Scientist: What does the starting design look like against its target, a NadR/Ttd14 AAA domain-containing protein from Elusimicrobiota?

The target sequence is: MKKTIALTGGPSGGKTTALSILKEAFGQKVELVKEAATLIYSGGYPRKDNSPRHTFHGQRIIYFVSKELEALAQETSNANVIVCDRGTLDGAVYWPYGVEDFLKEMNTTKENEFKRYDLVIHLSPPMDKSFYQETSVRTETLEKALEVDQKILDIWQGHPNRVVIERTADYFEKAKIIKNLVAQIVNSQE

The 65-residue starting minibinder is: SEKEMYQRLILDVTLKLLPLDDEFQEARRRGDTGGARRVENIMNVLKRIAKYYEEMVLALQLQEQ

A model of the two together, with the target as the first chain:
């Protein structure tokens, strides 16, 4: 069985760059599993704000596609370590009927979904508010990102091997922590 | 895209910082405090540049609503 890592967190936390760093550092030793939501929406799944039915079917598709992408990587990759862009429980944050209903609808448990990932790494959006005065970015938009980030923290609470990256660390220090965590797993598989 | 350009710049700076961090740690291990400080000063300049790029990515991502 390949070791599987979920890189999760709220939007705009720098996960895209972190995944690029991991690919550069580890090359063929790591398989990246793309975020299913990106595939689904770029493939034409209709977006509609404030529509529970669009969200219901969308999050179902995302959950099952994520499982298939992870299984495909397990079965076909030459790498011994898989890094997933988000974990399967991330979608529960957006579920319109609450986390327990998400689990019931997907016919699963938090415990079962935790077992998919040997390590969960949480990377939060930056909290430096001085930037917003200079860029005219609305503080309400940042607050929404941080709210989602907190909900993802709550969803993954209790995972036996979760590392929450310190929010106050500069990005290089965050990237170094992530790289070192993945390196420990890669080295353990050699 | 403009966001993707800044993301690439962050990646490039981070890839430069990694060997510098190794050099900094090595200088500290051998007691070369002057060498360690010189490397750290270079790293701090690069970290400030990367912070600017990170702020641009954040702004662009939040504008994409």
């Amino acid at each position: 069985m390949k070791k599987t890592i979920a890189l999760t967190g709220g939007p705009s936390g720098g996960k895209t760059t972190a995944l690029s760093i991991l690919k550069e550092a580890f090359g063929q030793k790591v398989e990246l599993v793309k975020e299913a939501a990106t595939l689904i929406y770029s493939g034409g799944y209709p977006r509609k704000d404030n529509s529970p039915r669009h969200t219901f079917h969308g999050q179902r598709i995302i959950y099952f596609v994520s499982k298939e992408l992870e299984a495909l990587a397990q079965e076909t990759s030459n790498a011994n370590v898989i890094v997933c862009d988000r974990g399967t429980l991330d979608g529960a944050v957006y579920w319109p009927y609450g986390v327990e209903d998400f689990l019931k609808e997907m016919n699963t448990t938090k415990e079962n979904e935790f077992k998919r990932y040997d390590l969960v790494i949480h990377l939060s959006p930056p909290m430096d508010k001085s930037f917003y005065q200079e860029t005219s970015v609305r503080t309400e938009t940042l607050e929404k990102a941080l709210e989602v980030d907190q909900k993802i923290l709550d969803i993954w609470q209790g995972h036996p091997n979760r590392v929450v990256i310190e929010r106050t660390a500069d990005y290089f220090e965050k990237a170094k922590i992530i790289k070192n965590l993945v390196a420990q797993i890669v080295n353990s598989q050699e | 895209s403009e966001k993707e350009m800044y993301q690439r710049l962050i990646l490039d700076v981070t890839l430069k910082l990694l060997p510098l961090d190794d050099e900094f740690q090595e200088a500290r291990r051998r007691g070369d405090t002057g060498g360690a400080r010189r490397v750290e000063n270079i790293m701090n300049v690069l970290k400030r540049i990367a912070k600017y790029y990170e702020e641009m990515v954040l702004a662009l991502q939040l504008q994409e609503q």

Colleague: Both the structures and the effects of mutations come from a model's predictions, not from measurement. On binder helix 1, I10, L11, T14, L17 and L18 cover a largely nonpolar target surface around I21, Y171 and F172, while D21 pairs with target K176. Helix 2 runs from K47, which pairs with target D170 and E173, past target F131 to L62, which rests on target V137 and T141.

Scientist: What does E55R do on helix 2?

Colleague: The modelled interface improves, and this mutant becomes the current lead. Arginine lies against target F131, as glutamate does, and adds a salt bridge to target E134. A positive charge probably suits this acidic neighbourhood better.

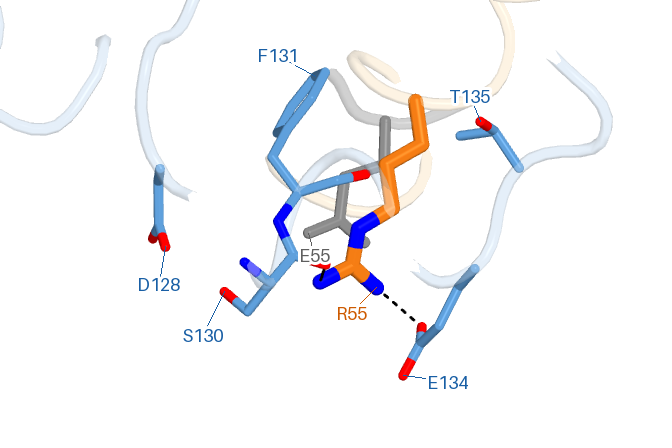
E55R beside target F131 and E134, with the old side chain gray, the new one orange and target residues blue. Each close-up shows one of several predicted models, with close polar atoms joined by dashes; some don't hold up in repeat predictions, and the text doesn't count them.

Scientist: And K51R, a turn away?

Colleague: It is predicted to be harmless but no help, so lysine stays. Both side chains touch target F131. Arginine adds a salt bridge to target D128, without evident benefit.

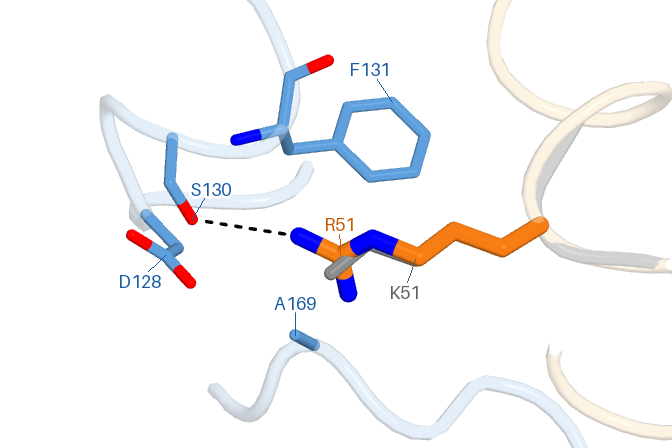
K51R with target D128 and F131.

Scientist: What about T14D on helix 1?

Colleague: This mutant is far less likely to bind, by the model, and is dropped. Threonine sits against target I21 and F172, whereas with aspartate the binder cannot be placed reliably. Burying a charge among nonpolar side chains is a plausible cause.

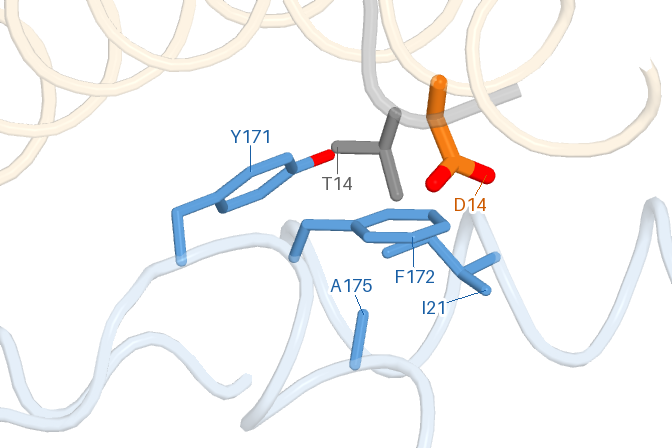
T14D with target I21 and F172.

Scientist: How does I10L/L58A fare?

Colleague: The pair is predicted to stabilize the complex, and both are carried forward. L10 keeps isoleucine's contacts with target T17 and Y171. On helix 2, the smaller A58 trades target Y132 for P126, retains F131 and makes a backbone hydrogen bond to target S12. Binder E54 gains a salt bridge to target K174, though binder Q61 loses its hydrogen bond to S12. The helix may settle differently, but neither mutation can be credited alone.

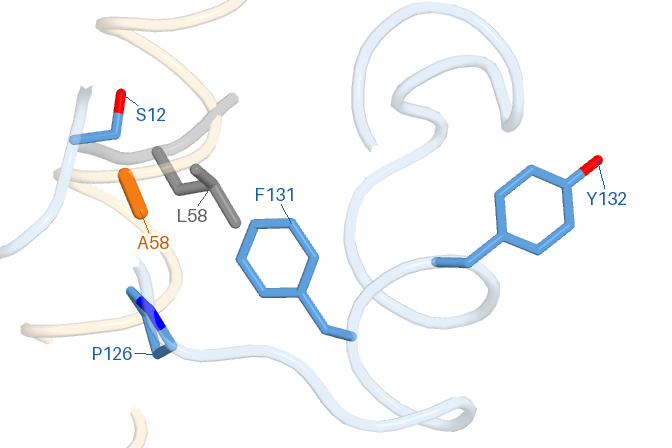
L58A with target S12, P126, F131 and Y132.

Scientist: What happens with L18F?

Colleague: The modelled interaction gets much weaker, so leucine stays. L18 lies against target F172 and K179, but the mutant docks differently, with F18 near target S12, P126 and Y171. The ring may be hard to accommodate in this design's original arrangement.

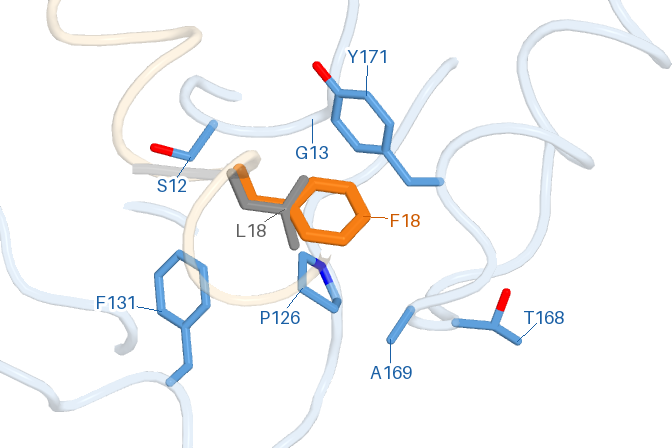
L18F, with the old binder laid onto the new pose, near target S12, P126 and Y171.

Scientist: And K51N?

Colleague: It is predicted to be helpful and joins the current lead. Lysine has no consistent partner at this stage, while asparagine hydrogen bonds to target D170 and the backbone of Y171. Its short amide seems well matched to those polar groups. Binder Y52 and M56 also come to rest on target F131.

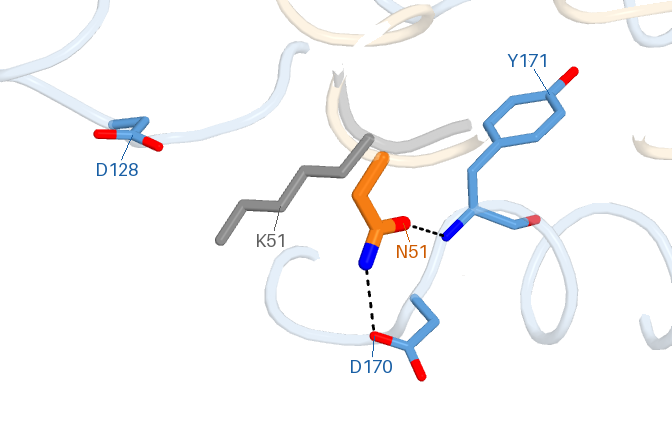
K51N with target D170 and Y171.

Scientist: What does T14V do?

Colleague: Predicted binding is about the same, and threonine stays. Valine, similar in shape but lacking the hydroxyl, keeps target I21 and adds Y171 and F172. The site apparently accepts either small, uncharged side chain.

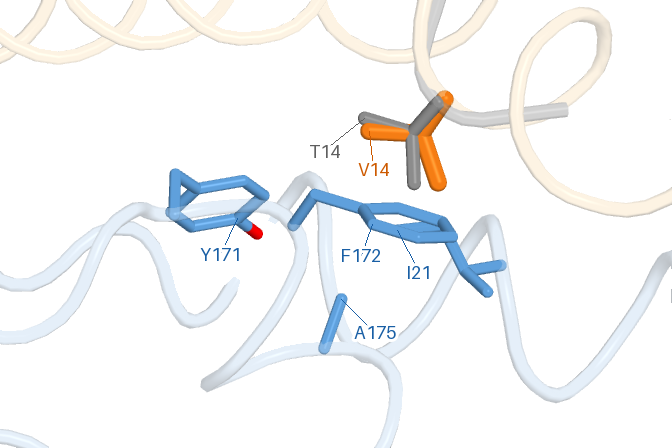
T14V with target I21, Y171 and F172.

Scientist: And L62Y, near the end of helix 2?

Colleague: The modelled interface holds level, so the current lead stands. Tyrosine keeps leucine's contacts with target S12, Y132, V137 and T141 and reaches A145. There seems to be room for a ring, but no reward.

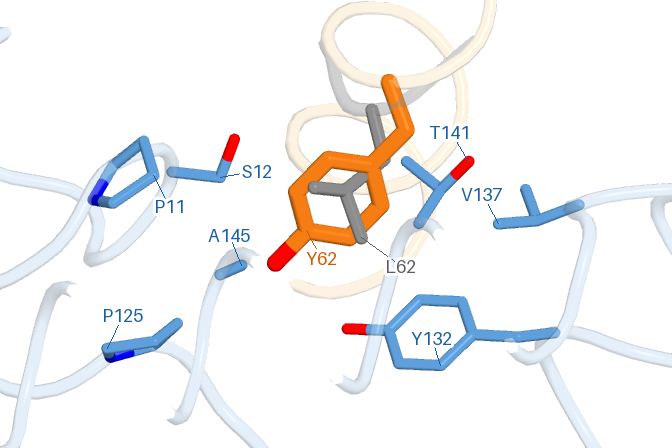
L62Y with target Y132, V137, T141 and A145.

Scientist: How about E54L/L62A?

Colleague: Together they are predicted to destabilize the complex, and neither is kept. L54 still touches target P126 and Y171 but cannot form glutamate's salt bridge to K174. A62 retains only target T141 from leucine's patch. The lost charge pair, the lost packing or both could be responsible.

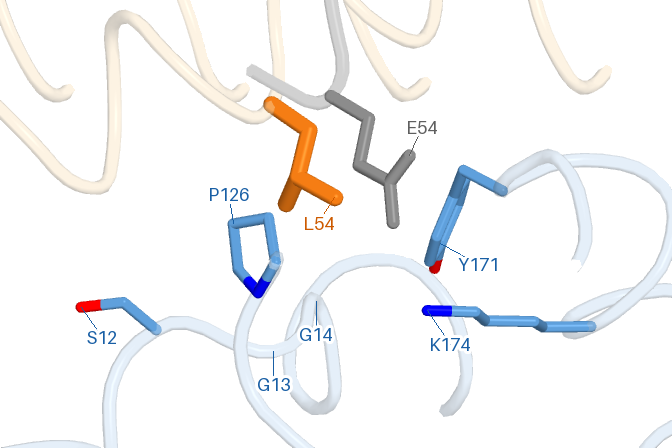
E54L with target P126, Y171 and K174.

Scientist: What does Q61Y change?

Colleague: By the model, the mutant is about as likely to bind, so glutamine remains. Tyrosine keeps the contact with target S12 and extends to P11, but covering more of that loop appears to add little.

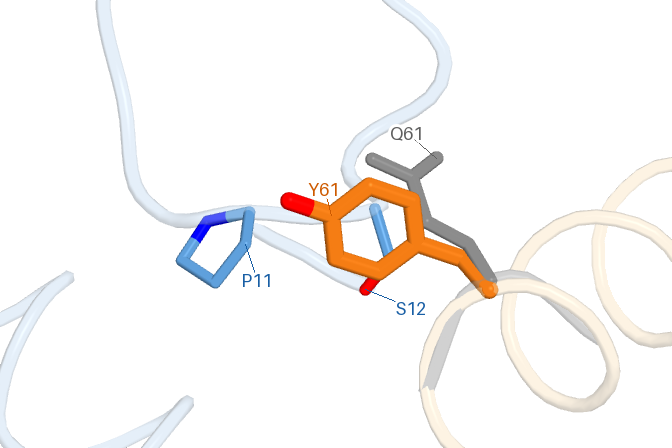
Q61Y with target P11 and S12.

Scientist: And E54K?

Colleague: The modelled interface deteriorates sharply, and glutamate stays. Lysine still touches target Y171 but loses P126 and the salt bridge to K174, which it probably repels. Binder N51 also loses its hydrogen bond to target D170, so the disturbance seems to spread along the helix.

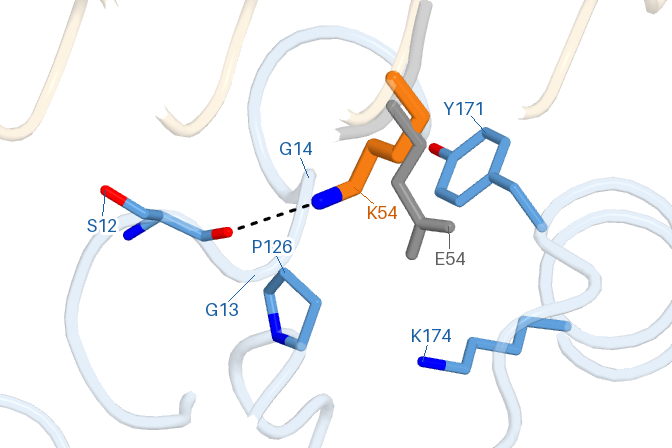
E54K with target P126, Y171 and K174.

Scientist: What about L18F/Q61E?

Colleague: The pair is predicted to be harmless, with no gain, and is not adopted. F18 keeps leucine's target partners, F172 and K179, and adds I21, A175 and K176. E61 stays on target S12 and adds a hydrogen bond there. Phenylalanine can therefore fit, but this mutant differs from the earlier L18F by both N51 and E61, and either might account for the tolerance.

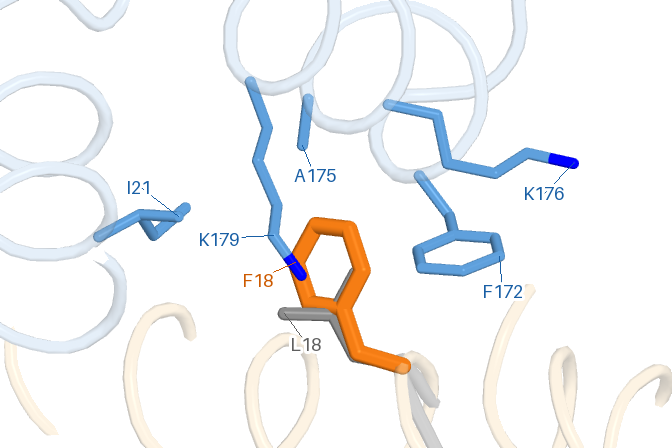
L18F with target I21, F172, A175, K176 and K179.

Scientist: How does L10D fare?

Colleague: It is predicted to be very harmful, so leucine stays. Aspartate hydrogen bonds to target T17 but gives up leucine's packing against T17 and Y171, and binder N51 lets go of target D170. A polar bond probably cannot repay the cost of stripping water from a charge beside an aromatic ring.

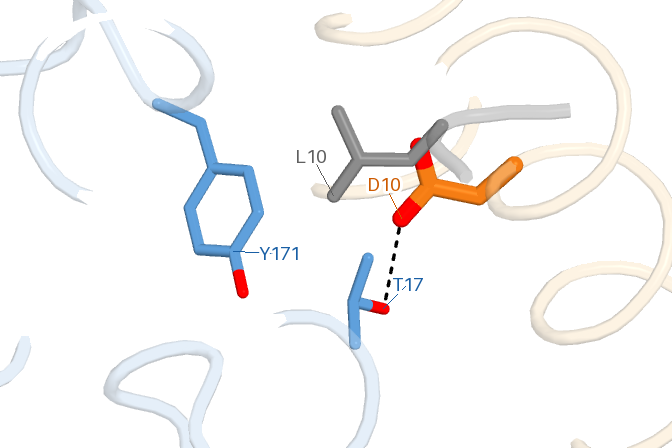
L10D with target T17 and Y171.

Scientist: And M56F/A59L on helix 2?

Colleague: The modelled interaction is neither stronger nor weaker, and the current lead stands. F56 takes methionine's place against target F131. L59 keeps alanine's contact with target T135 and swaps Y132 for F131 and V137. Binder Y52, A58 and Q63 each lose a contact, perhaps offsetting the added packing.

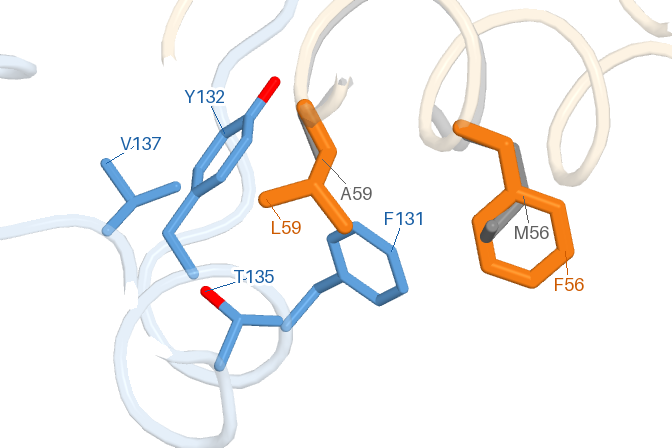
M56F/A59L with target F131, Y132, T135 and V137.

Scientist: What about Q7S, early in helix 1?

Colleague: It is predicted to be neutral and is not kept. Glutamine only grazes target T16 and T17, and serine just brushes T17, so little seems to depend on this position.

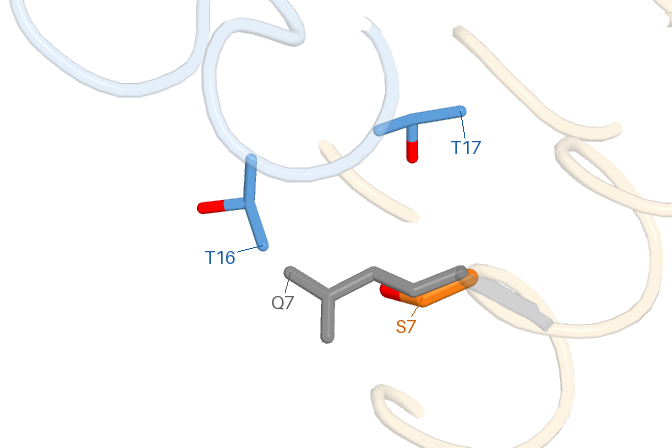
Q7S with target T16 and T17.

Scientist: And A58Y?

Colleague: The complex is predicted to be about as stable, so alanine stays. Alanine touches target P126 and Y132, while tyrosine spreads over P11, P125, P126, F131, L142 and A145. Binder Q61 and L62 lose contacts with target S12 and Y132, respectively. Evidently position 58 does not have to be small.

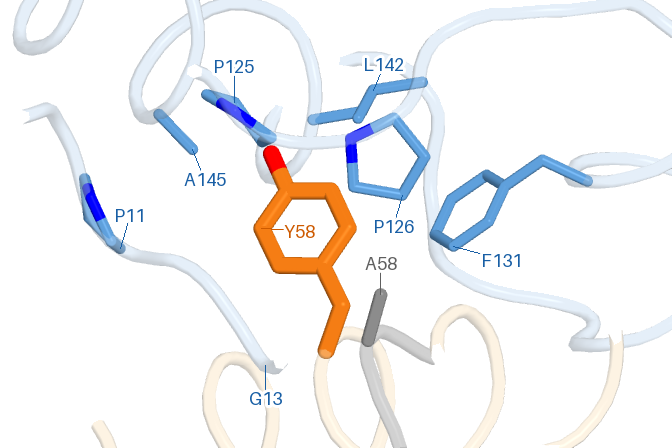
A58Y with target P11, P126, F131 and L142.

Scientist: What does L62M do?

Colleague: Predicted binding hardly moves, and leucine remains. Methionine keeps target S12, Y132 and V137 and exchanges T141 for L142. As with tyrosine, another sizeable hydrophobic side chain seems to serve equally well.

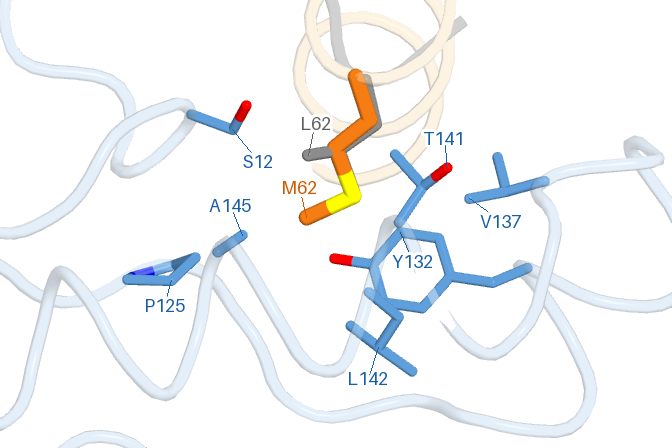
L62M with target Y132, V137, T141 and L142.

Scientist: And L10W/L18Y?

Colleague: The model makes this mutant much less likely to bind, and it is set aside. Both rings keep the leucines' target partners and add I21, but binder N51 loses target D170, and binder Y52 loses target F131. Extra bulk on helix 1 may shift helix 2, though the effects of the two mutations cannot be separated.

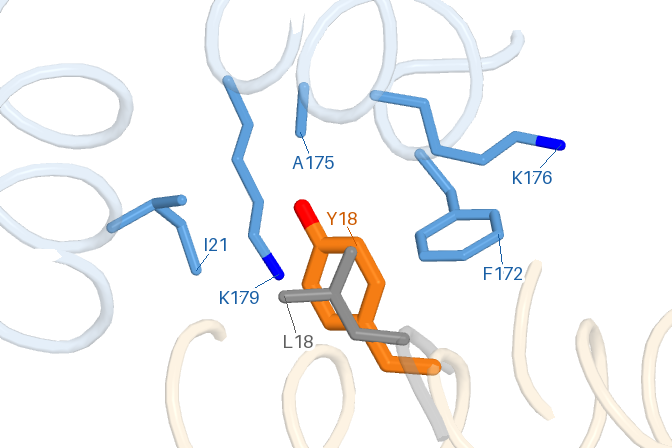
L18Y with target I21, F172 and K179.

Scientist: Which design comes out best overall?

Colleague: The one carrying I10L/K51N/E55R/L58A. Its interface is confidently modelled, and it is predicted to be far more likely to bind than the start.

Its sequence is: SEKEMYQRLLLDVTLKLLPLDDEFQEARRRGDTGGARRVENIMNVLKRIANYYERMVAALQLQEQ

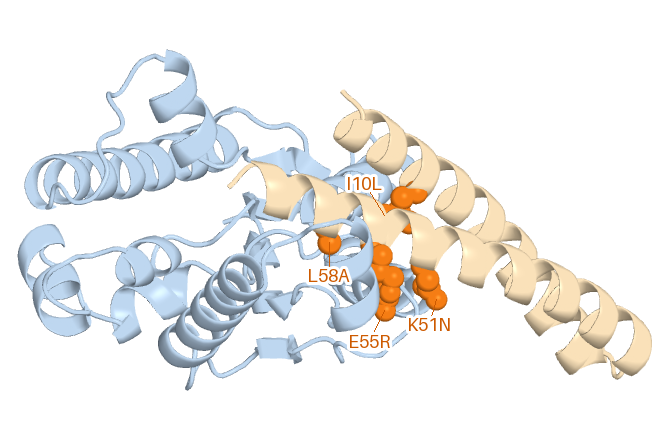
The final complex, with the target pale blue, the binder pale orange and the I10L/K51N/E55R/L58A side chains as orange spheres.

Scientist: So what does this target want from a binder?

Colleague: On helix 1, the predictions favor a largely nonpolar face against target I21, Y171 and F172, with leucine at binder positions 10 and 18 and threonine or valine at 14. On helix 2, they favor matched polar groups: N51 for target D170 and the Y171 backbone, E54 for target K174, and R55 across target F131 near acidic residues, pairing with D128 in the final design. Binder position 62 accepts leucine, methionine or tyrosine, and 58 takes alanine or tyrosine. The changes tried at 7, 56, 59 and 61 make little difference.

The predictions disfavor aspartate at binder position 10 or 14, lysine at 54, and the combinations E54L/L62A and L10W/L18Y, while phenylalanine at 18 depends on the surrounding sequence. Overall, they favor matching the target's charges and hydrogen bonding groups over simply adding bulk.